The surface covered by this minibinder, on a polyketide cyclase from Bacteroidales, is largely hydrophobic. It runs along a helical stretch near the target's C-terminus and onto neighbouring strands and loops. The 79-residue binder lay across it with four helices. All structures and binding effects described here were computed rather than measured, and may be mistaken.

Target sequence: MPKIESRVGKINASEEKIFTFLSDFNNFRNLIPEDRVKDWESTEDTCSFSVEGLGRFGLRIIEKEPNKLIKITSDDKTPVSFLLWTQIKEVEENDSRLMITVDVNVNPFMAVMIKNPLQTFVDTLIDQAEKLTF

Starting binder sequence: MSPLDRELYDLFRADARRPDPEIYARLLDLAEELYPGITEDAEFEAALEAVFPDDPEMKREARRVWGIVMEFTRILKGQ

Folding the sequences together gives this model.
Amino acid sequence: MPKIESRVGKINASEEKIFTFLSDFNNFRNLIPEDRVKDWESTEDTCSFSVEGLGRFGLRIIEKEPNKLIKITSDDKTPVSFLLWTQIKEVEENDSRLMITVDVNVNPFMAVMIKNPLQTFVDTLIDQAEKLTF
Amino acid sequence: MSPLDRELYDLFRADARRPDPEIYARLLDLAEELYPGITEDAEFEAALEAVFPDDPEMKREARRVWGIVMEFTRILKGQ
């Protein structure tokens, strides 16, 4: 399907602090809602977890461009195949911009059905990132 | 099935038999024209039943993908 790009978020942190946090899945352990997300396991570059009613998900970082880009893919056991990447740009000292893009491998009917929900999803990721302290 | 829903179904079947980027783009354009603002479960279910009334496997797979997108957004929002 055509990629879905989030709104551009504003983060009051350096691109290095943002990248260092977002490029290590172990940093997400304390952010995980344990009533909804079960069996969290992670390394720097990988994670896996389960969501009741949806199954098991596994993610892997496949590309890192220091302070600029982190690209993630789903593993072979994840029920939907996708790419998700984060782009970071510091525009002034401790003042950065963040954008998230997702590309989901679905047929054209599903592409149209999930277009608006996916837009909401990536914008919500930005909303949550703007609440984080890096 | 309306005549436009039948056209969407027929184009989908044509793409499945012989995948073609131009057919994929035409399917996107037609589906957006027919279903331009799907956001709610009820809208999704109505569209699914209109296009694939007799394809339970397609409906099951579509509901799985829809459910994933909707639930992850809900989890992120703390809902």
């Amino acid at each position: 399907m055509p990629k879905i790009e989030s709104r551009v978020g504003k983060i009051n942190a350096s691109e290095e602090k943002i990248f260092t946090f977002l490029s290590d899945f172990n940093n997400f352990r304390n952010l995980i809602p344990e009533d909804r997300v079960k069996d969290w396991e992670s390394t720097e570059d990988t994670c896996s977890f389960s969501v009741e009613g949806l199954g098991r998900f596994g993610l892997r970082i496949i590309e890192k461009e220091p302070n600029k880009l982190i690209k993630i893919t789903s593993d072979d056991k994840t029920p939907v195949s996708f790419l998700l990447w984060t782009q970071i740009k510091e525009v002034e000292e401790n003042d950065s911009r963040l954008m998230i893009t997702v590309d989901v491998n679905v047929n054209p009917f599903m592409a149209v059905m999930i277009k608006n929900p996916l837009q909401t999803f990536v914008d919500t990721l930005i909303d949550q990132a703007e609440k984080l302290t890096f | 099935m309306s005549p436009l829903d039948r056209e969407l179904y027929d184009l989908f079947r044509a793409d499945a038999r012989r995948p073609d980027p131009e057919i994929y783009a035409r399917l996107l354009d037609l589906a957006e024209e027919l279903y331009p603002g799907i956001t709610e479960d009820a809208e999704f279910e109505a569209a699914l039943e209109a296009v694939f009334p007799d394809d339970p496997e397609m409906k099951r797979e579509a509901r799985r993908v829809w459910g994933i997108v909707m639930e992850f957004t809900r989890i992120l929002k703390g809902q």

Each variant was made from, and compared with, the working design, meaning the best binder up to that point. All replacements were in the binder.

## Variant 1: positions 52 and 58

With leucine in place of Phe52 and glycine in place of Met58, the variant was predicted to be as good a binder as the starting design. Phe52, in a loop, had rested against target Phe109, which leucine hardly reached. Met58, in helix 4, had only grazed target Asn107, and glycine made no stable contact. Neither contact appeared essential, and the replacements were not kept.

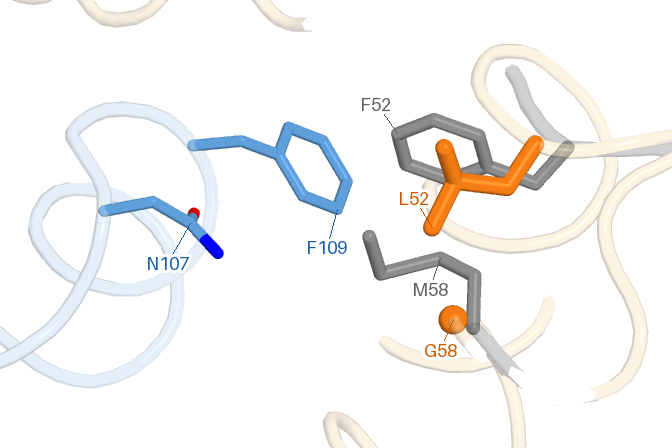
Leucine in place of Phe52 and glycine in place of Met58 near target Asn107 and Phe109, with old side chains gray, new ones orange and target residues blue. Dashes in these pictures mark polar contacts in a single prediction; the text goes by what most predictions agree on, which may be fewer bonds.

## Variant 2: position 27

Introducing alanine in place of Leu27 raised predicted binding, and this became the working design. Both side chains, in helix 2, touched target Pro108, and binder Ala47 gained contact with target Phe109. The smaller residue may have let the binder settle more comfortably against this end of the target helix.

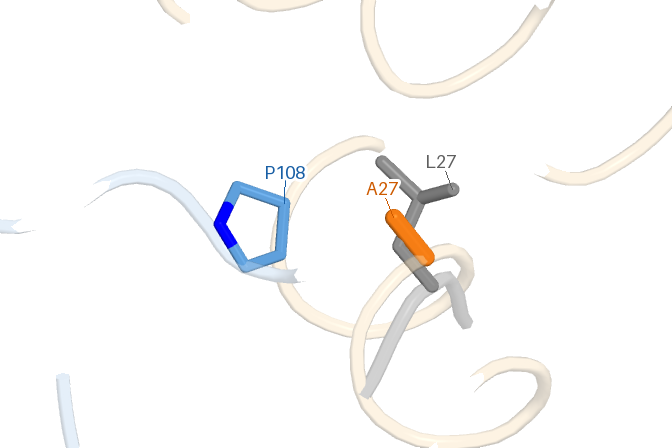
Alanine in place of Leu27, beside target Pro108.

## Variant 3: positions 37 and 67

Serine in place of Gly37 with isoleucine in place of Gly67 was binding-neutral in the prediction. Loop position 37 still only brushed target Asn116, while Ile67, in helix 4, packed against target Leu54. Binder Ile38 gained a backbone hydrogen bond to target Asn116, and binder Leu28 lost target Pro108. The exchange brought no net benefit and was not retained.

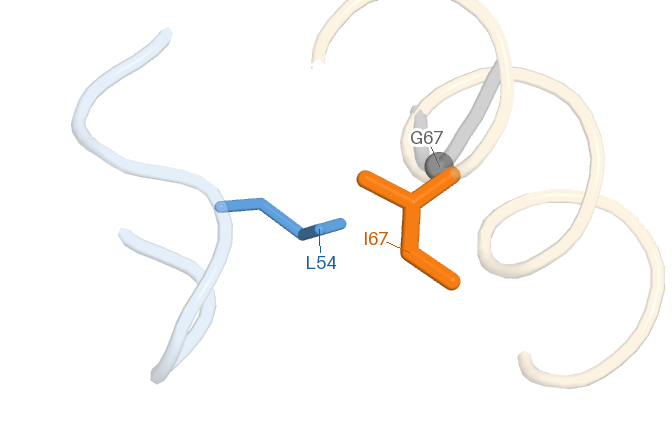
Isoleucine in place of Gly67, beside target Leu54.

## Variant 4: positions 24 and 47

Serine in place of Tyr24 and isoleucine in place of Ala47 left the modelled hold on the target about as it was. Tyr24, in helix 2, had hydrogen-bonded to the backbone of target Met1 and Val106 and covered Met1, Asn107 and Pro108; serine merely skimmed Pro108. Ile47, in helix 3, kept alanine's target partners, Phe109 and Met113. Binder Phe12 shifted from target Asn107 onto Pro108, Phe109 and Val112, possibly compensating. The working design stood.

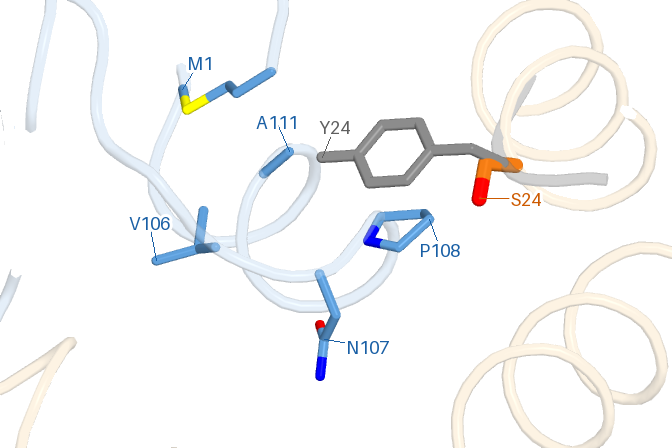
Serine in place of Tyr24, with target Met1, Val106, Asn107 and Pro108.

## Variant 5: position 44

The variant with valine in place of Phe44 was predicted to bind about as well as the working design and was set aside. This helix 3 position kept target Met113 but lost Met110. Binder Met58 picked up target Phe109 and Met110, while binder Tyr35, Ile38 and Ala47 left target Met113, so packing seemed to redistribute around the smaller side chain.

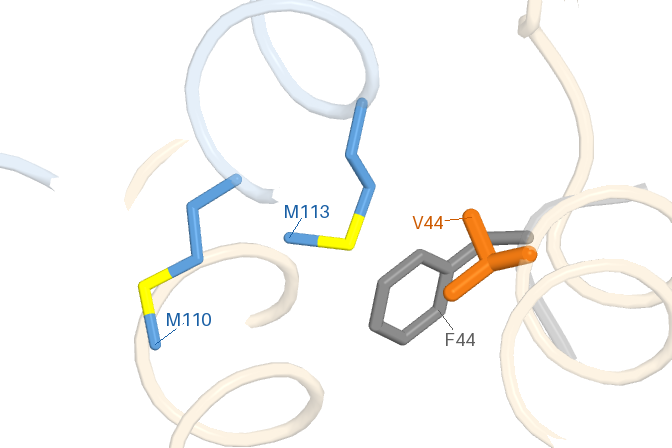
Valine in place of Phe44, with target Met110 and Met113.

## Variant 6: position 72

Introducing valine in place of Phe72 raised predicted binding, and the replacement was carried forward. The ring, in helix 4, had reached target Phe49, Val51, Phe57 and Phe121, whereas valine met only Phe121. Binder Ile75 also lost target Val51. Binder Ile38 gained its backbone hydrogen bond to target Asn116, but that bond had appeared in neutral variants too. The contacts did not explain the improvement.

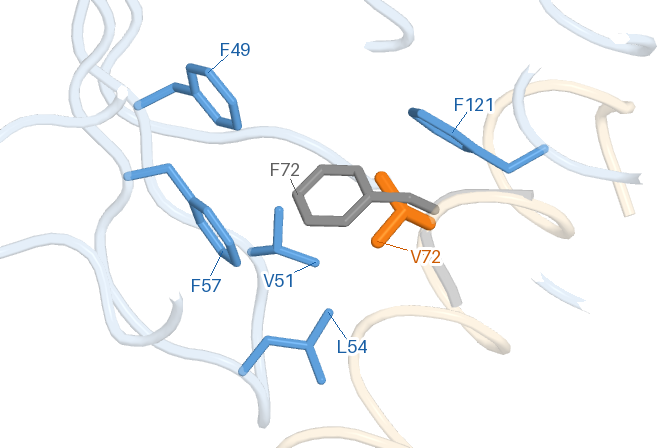
Valine in place of Phe72, among target Phe49, Val51, Leu54, Phe57 and Phe121.

## Variant 7: position 77

For this binder, arginine in place of Lys77 was computed to be neutral, and lysine stayed. Near the end of helix 4, packing against target Thr124 gave way to a hydrogen bond with it. Both side chains are long and positively charged, and a hydrogen bond that competes with water often adds little.

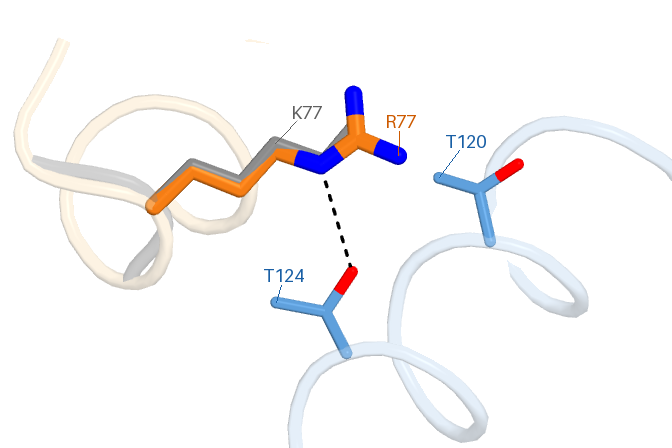
Arginine in place of Lys77, near target Thr120 and Thr124.

## Variant 8: positions 35 and 75

Leucine in place of Tyr35 and lysine in place of Ile75 left the predicted hold far looser, and both were dropped. Leu35, in a loop, kept target Met113 and added Val112. Lys75, in helix 4, still lay against target Arg36, adding a backbone hydrogen bond to it and contact with Val51. A positive charge between an arginine and a hydrophobic residue was plausibly costly, although the two replacements were not separated.

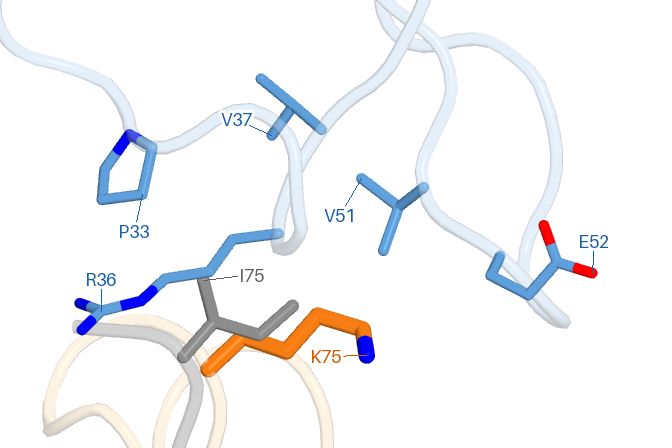
Lysine in place of Ile75, with target Pro33, Arg36, Val37 and Val51.

## Variant 9: position 72

With leucine in place of Val72, the variant was modelled as about equal in binding to the working design, which kept valine. Leucine retained target Phe121 and extended to Leu54 and Phe57, and binder Thr73 also met target Phe121. Wider hydrophobic contact here was apparently not enough to help.

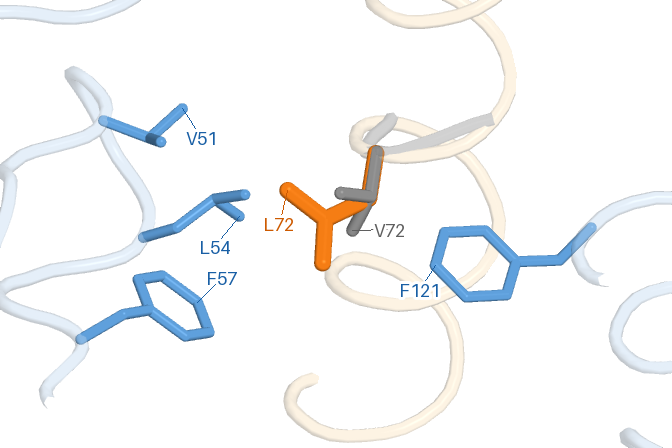
Leucine in place of Val72, among target Val51, Leu54, Phe57 and Phe121.

## Variant 10: position 75

Introducing glutamate in place of Ile75 sharply lowered predicted binding, so isoleucine stayed. Glutamate kept the contact with target Arg36 and formed a salt bridge to it. Elsewhere, losses included the contacts of binder Arg64 and Ile68 with target Pro79 and Phe57, respectively. The salt bridge probably could not repay the cost of stripping water from a carboxylate beside a hydrophobic patch.

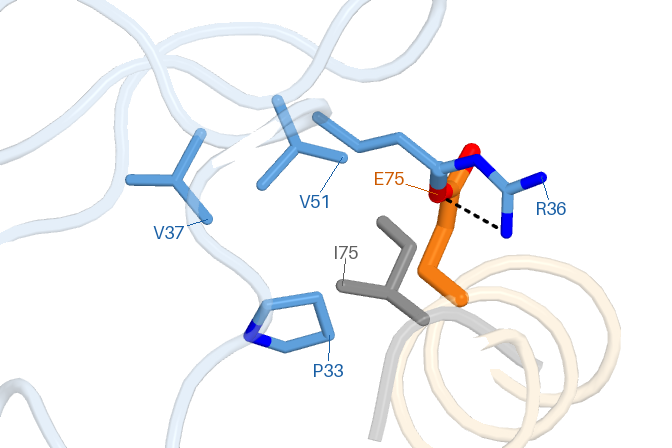
Glutamate in place of Ile75, with target Pro33, Arg36, Val37 and Val51.

## Variant 11: positions 35 and 75

Asparagine in place of Tyr35 with tyrosine in place of Ile75 greatly hindered predicted binding and was discarded. The original residues had touched target Met113 and Arg36, respectively. The variant could not be placed reliably on the target, so its contacts offered no explanation and neither replacement could be singled out.

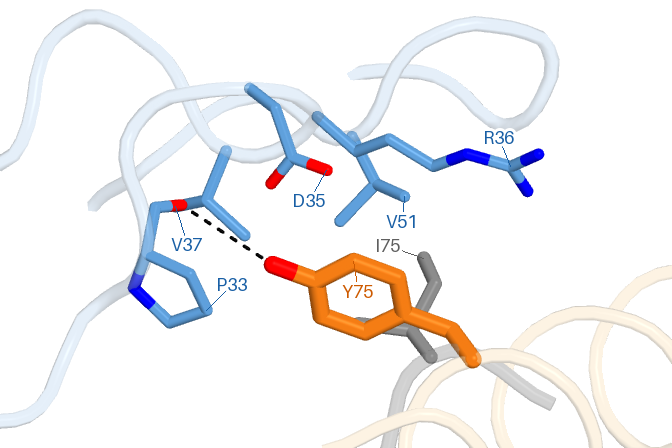
Tyrosine in place of Ile75, with target Pro33, Asp35, Arg36, Val37 and Val51.

## Variant 12: positions 12 and 72

Valine in place of Phe12 and phenylalanine in place of Val72 left the computed hold tighter, and both entered the working design. Val12, in helix 1, touched target Asn107 as before. The restored Phe72 reached target Phe49, Val51, Leu54 and Phe57 as well as Phe121, and binder Ile75 regained target Val51.

This step did not separate the replacements. However, the result differed from variant 2 only by Val12 and had overtaken that variant's successor, which indirectly supported valine at position 12 when Phe72 was present.

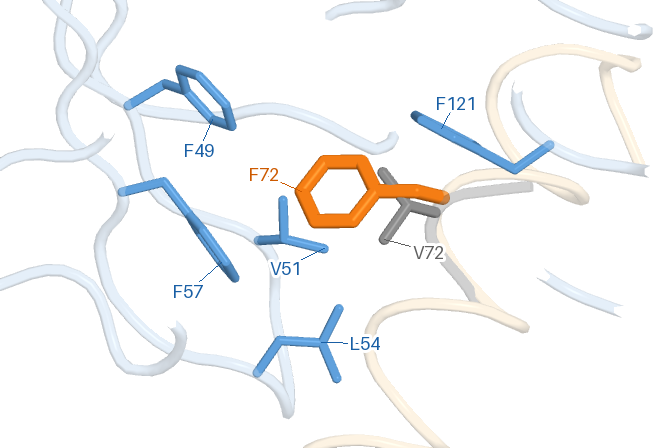
Phenylalanine in place of Val72, among target Phe49, Val51, Leu54, Phe57 and Phe121.

## Variant 13: positions 64 and 69

The variant with lysine in place of Arg64 and leucine in place of Val69 was expected to bind about as well as the working design and was not adopted. In helix 4, Lys64 kept target Pro79, while Leu69 kept target Ile114, Pro117 and Leu118 and added Phe121. Both replacements preserved side-chain character, which probably accounted for the tolerance.

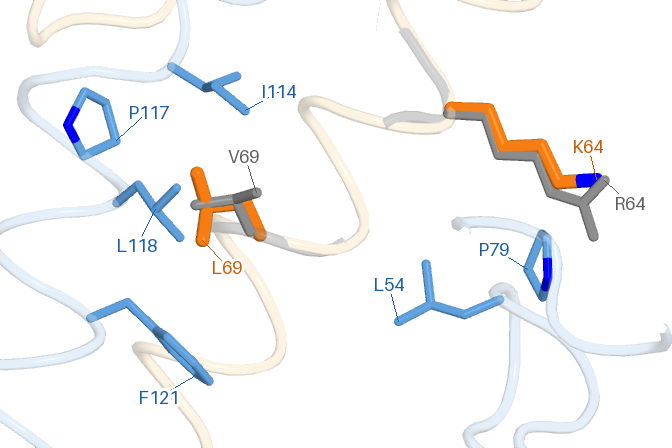
Leucine in place of Val69 and lysine in place of Arg64, with target Pro79, Ile114, Pro117, Leu118 and Phe121.

## Variant 14: position 32

Introducing arginine in place of Glu32 left predicted binding intact. Glutamate, in helix 2, had formed a salt bridge with target Lys115, whereas arginine made only glancing contact with target Pro2 and Val112. Since even charge reversal was tolerated, the bridge seemed to contribute little. Glu32 remained.

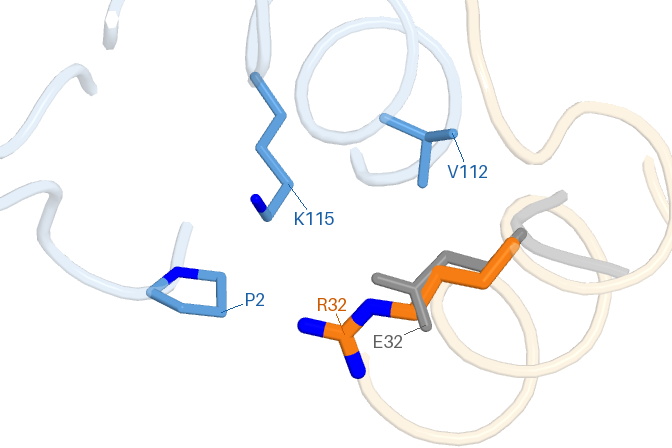
Arginine in place of Glu32, near target Pro2, Val112 and Lys115.

## Variant 15: position 48

Serine in place of Leu48 was binding-neutral in the model and was not kept. Leucine, in helix 3, had packed against target Phe109, which serine scarcely met. Binder Ala47, Val51 and Phe52 still touched that ring and may have sufficed. The backbone hydrogen bond from binder Ile38 to target Asn116 also disappeared.

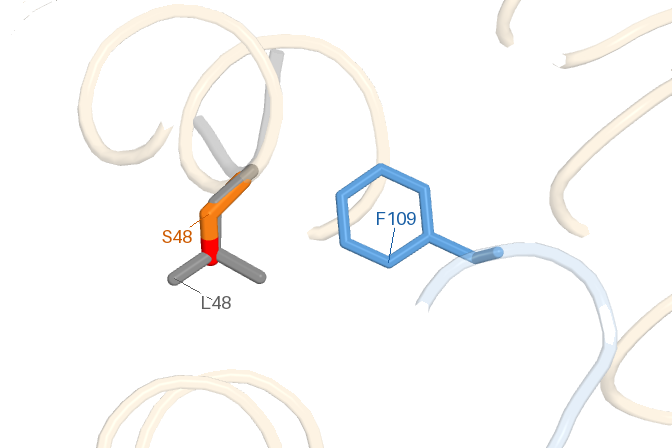
Serine in place of Leu48, beside target Phe109.

## Variant 16: position 38

Methionine in place of Ile38 left the predicted hold about as it was, and the working design was unchanged. This loop position still touched target Met113 but lost its backbone hydrogen bond to target Asn116. Either hydrophobic side chain apparently served, and the bond again looked dispensable.

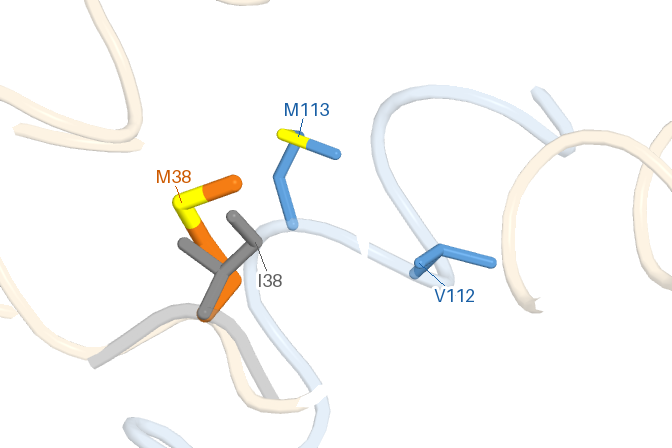
Methionine in place of Ile38, with target Val112 and Met113.

## Variant 17: positions 72 and 75

With valine in place of Phe72 and tryptophan in place of Ile75, the variant was predicted to be a worse binder than the working design and was rejected. Valine gave up the target's strand residues, keeping only Phe121. Tryptophan retained target Arg36 and Val51 and added Pro33, while binder Gln79 lost its backbone hydrogen bond to target Arg36. Because Val72 had helped earlier, the bulky indole was a plausible cause, but the background differed and neither replacement was isolated here.

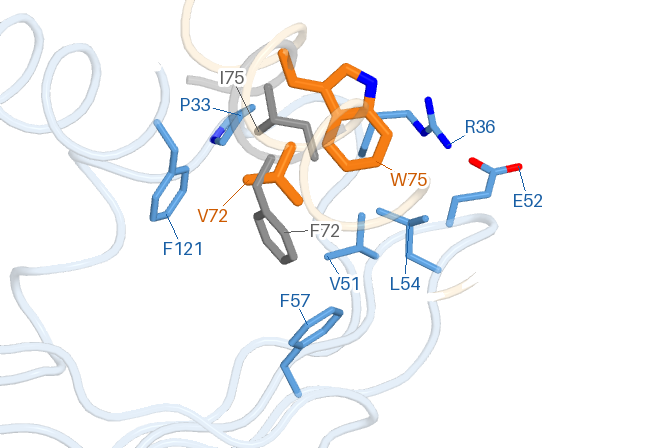
Tryptophan in place of Ile75 and valine in place of Phe72, with target Pro33, Arg36, Val51, Phe57 and Phe121.

## Variant 18: position 44

Introducing tyrosine in place of Phe44 lowered predicted binding, and phenylalanine was retained. The ring still met target Met110 and Met113. The hydrogen bond from binder Ile38 to target Asn116 was lost, but that had been harmless before. As valine had been tolerated at position 44, the likelier cost was a polar hydroxyl in close, nonpolar surroundings.

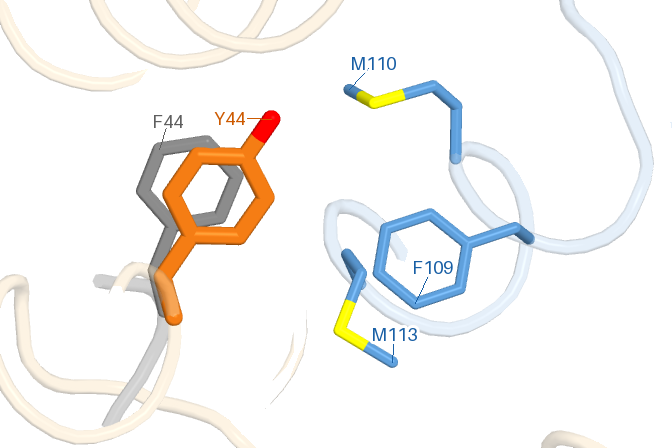
Tyrosine in place of Phe44, with target Met110 and Met113.

## Variant 19: positions 62 and 70

Valine in place of Ala62 with aspartate in place of Met70 was neutral for predicted binding and was not carried forward. In helix 4, Val62 kept target Met110 and added Phe109, whereas Asp70 lost methionine's contact with target Pro117 and found no lasting partner. Small gains and losses may have cancelled.

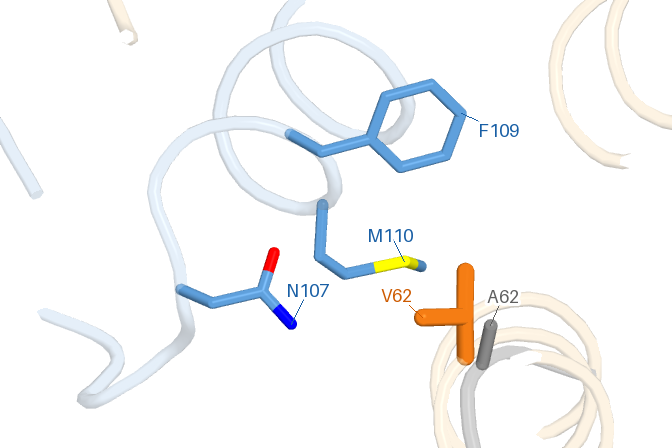
Valine in place of Ala62, with target Asn107, Phe109 and Met110.

## The final design

The best design overall was variant 12, which carried valine in place of Phe12 and alanine in place of Leu27, position 72 having returned to phenylalanine. It was predicted to bind far better than the starting design, and its interface was modelled with confidence.

Final binder sequence: MSPLDRELYDLVRADARRPDPEIYARALDLAEELYPGITEDAEFEAALEAVFPDDPEMKREARRVWGIVMEFTRILKGQ

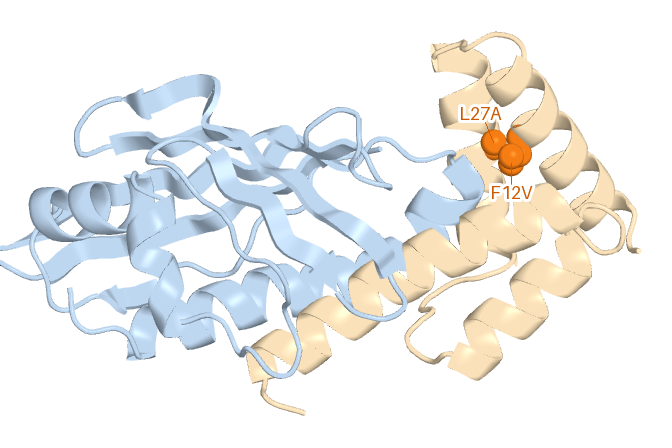
The final complex, with the target pale blue, the binder pale orange and the side chains of binder Val12 and Ala27 as orange spheres.

## What the predictions favored

The predictions favored a largely nonpolar binding face. Binder helix 4 carried much of it, laying Val65, Ile68, Val69, Phe72, Ile75 and Leu76 across the target's strands and its helical Ile114, Leu118 and Phe121. Binder helix 3 and the adjoining loops covered target Phe109, Met110 and Met113. Near target Asn107 and Pro108, smaller hydrophobic residues were preferred, namely valine at binder position 12 and alanine at 27.

Binder position 75 did best with isoleucine. Every variant that replaced it fared worse, although only glutamate was tested alone. Position 72 accepted valine, leucine or phenylalanine, with no simple relation to size, and position 44 accepted phenylalanine or valine. Replacements at 32, 38, 48 and 77 made little difference.

The predictions argued against tyrosine at binder position 44, and against charge, and possibly large rings, at 75. They gave no reason to pursue extra contacts or salt bridges at the expense of a well-fitting hydrophobic side chain.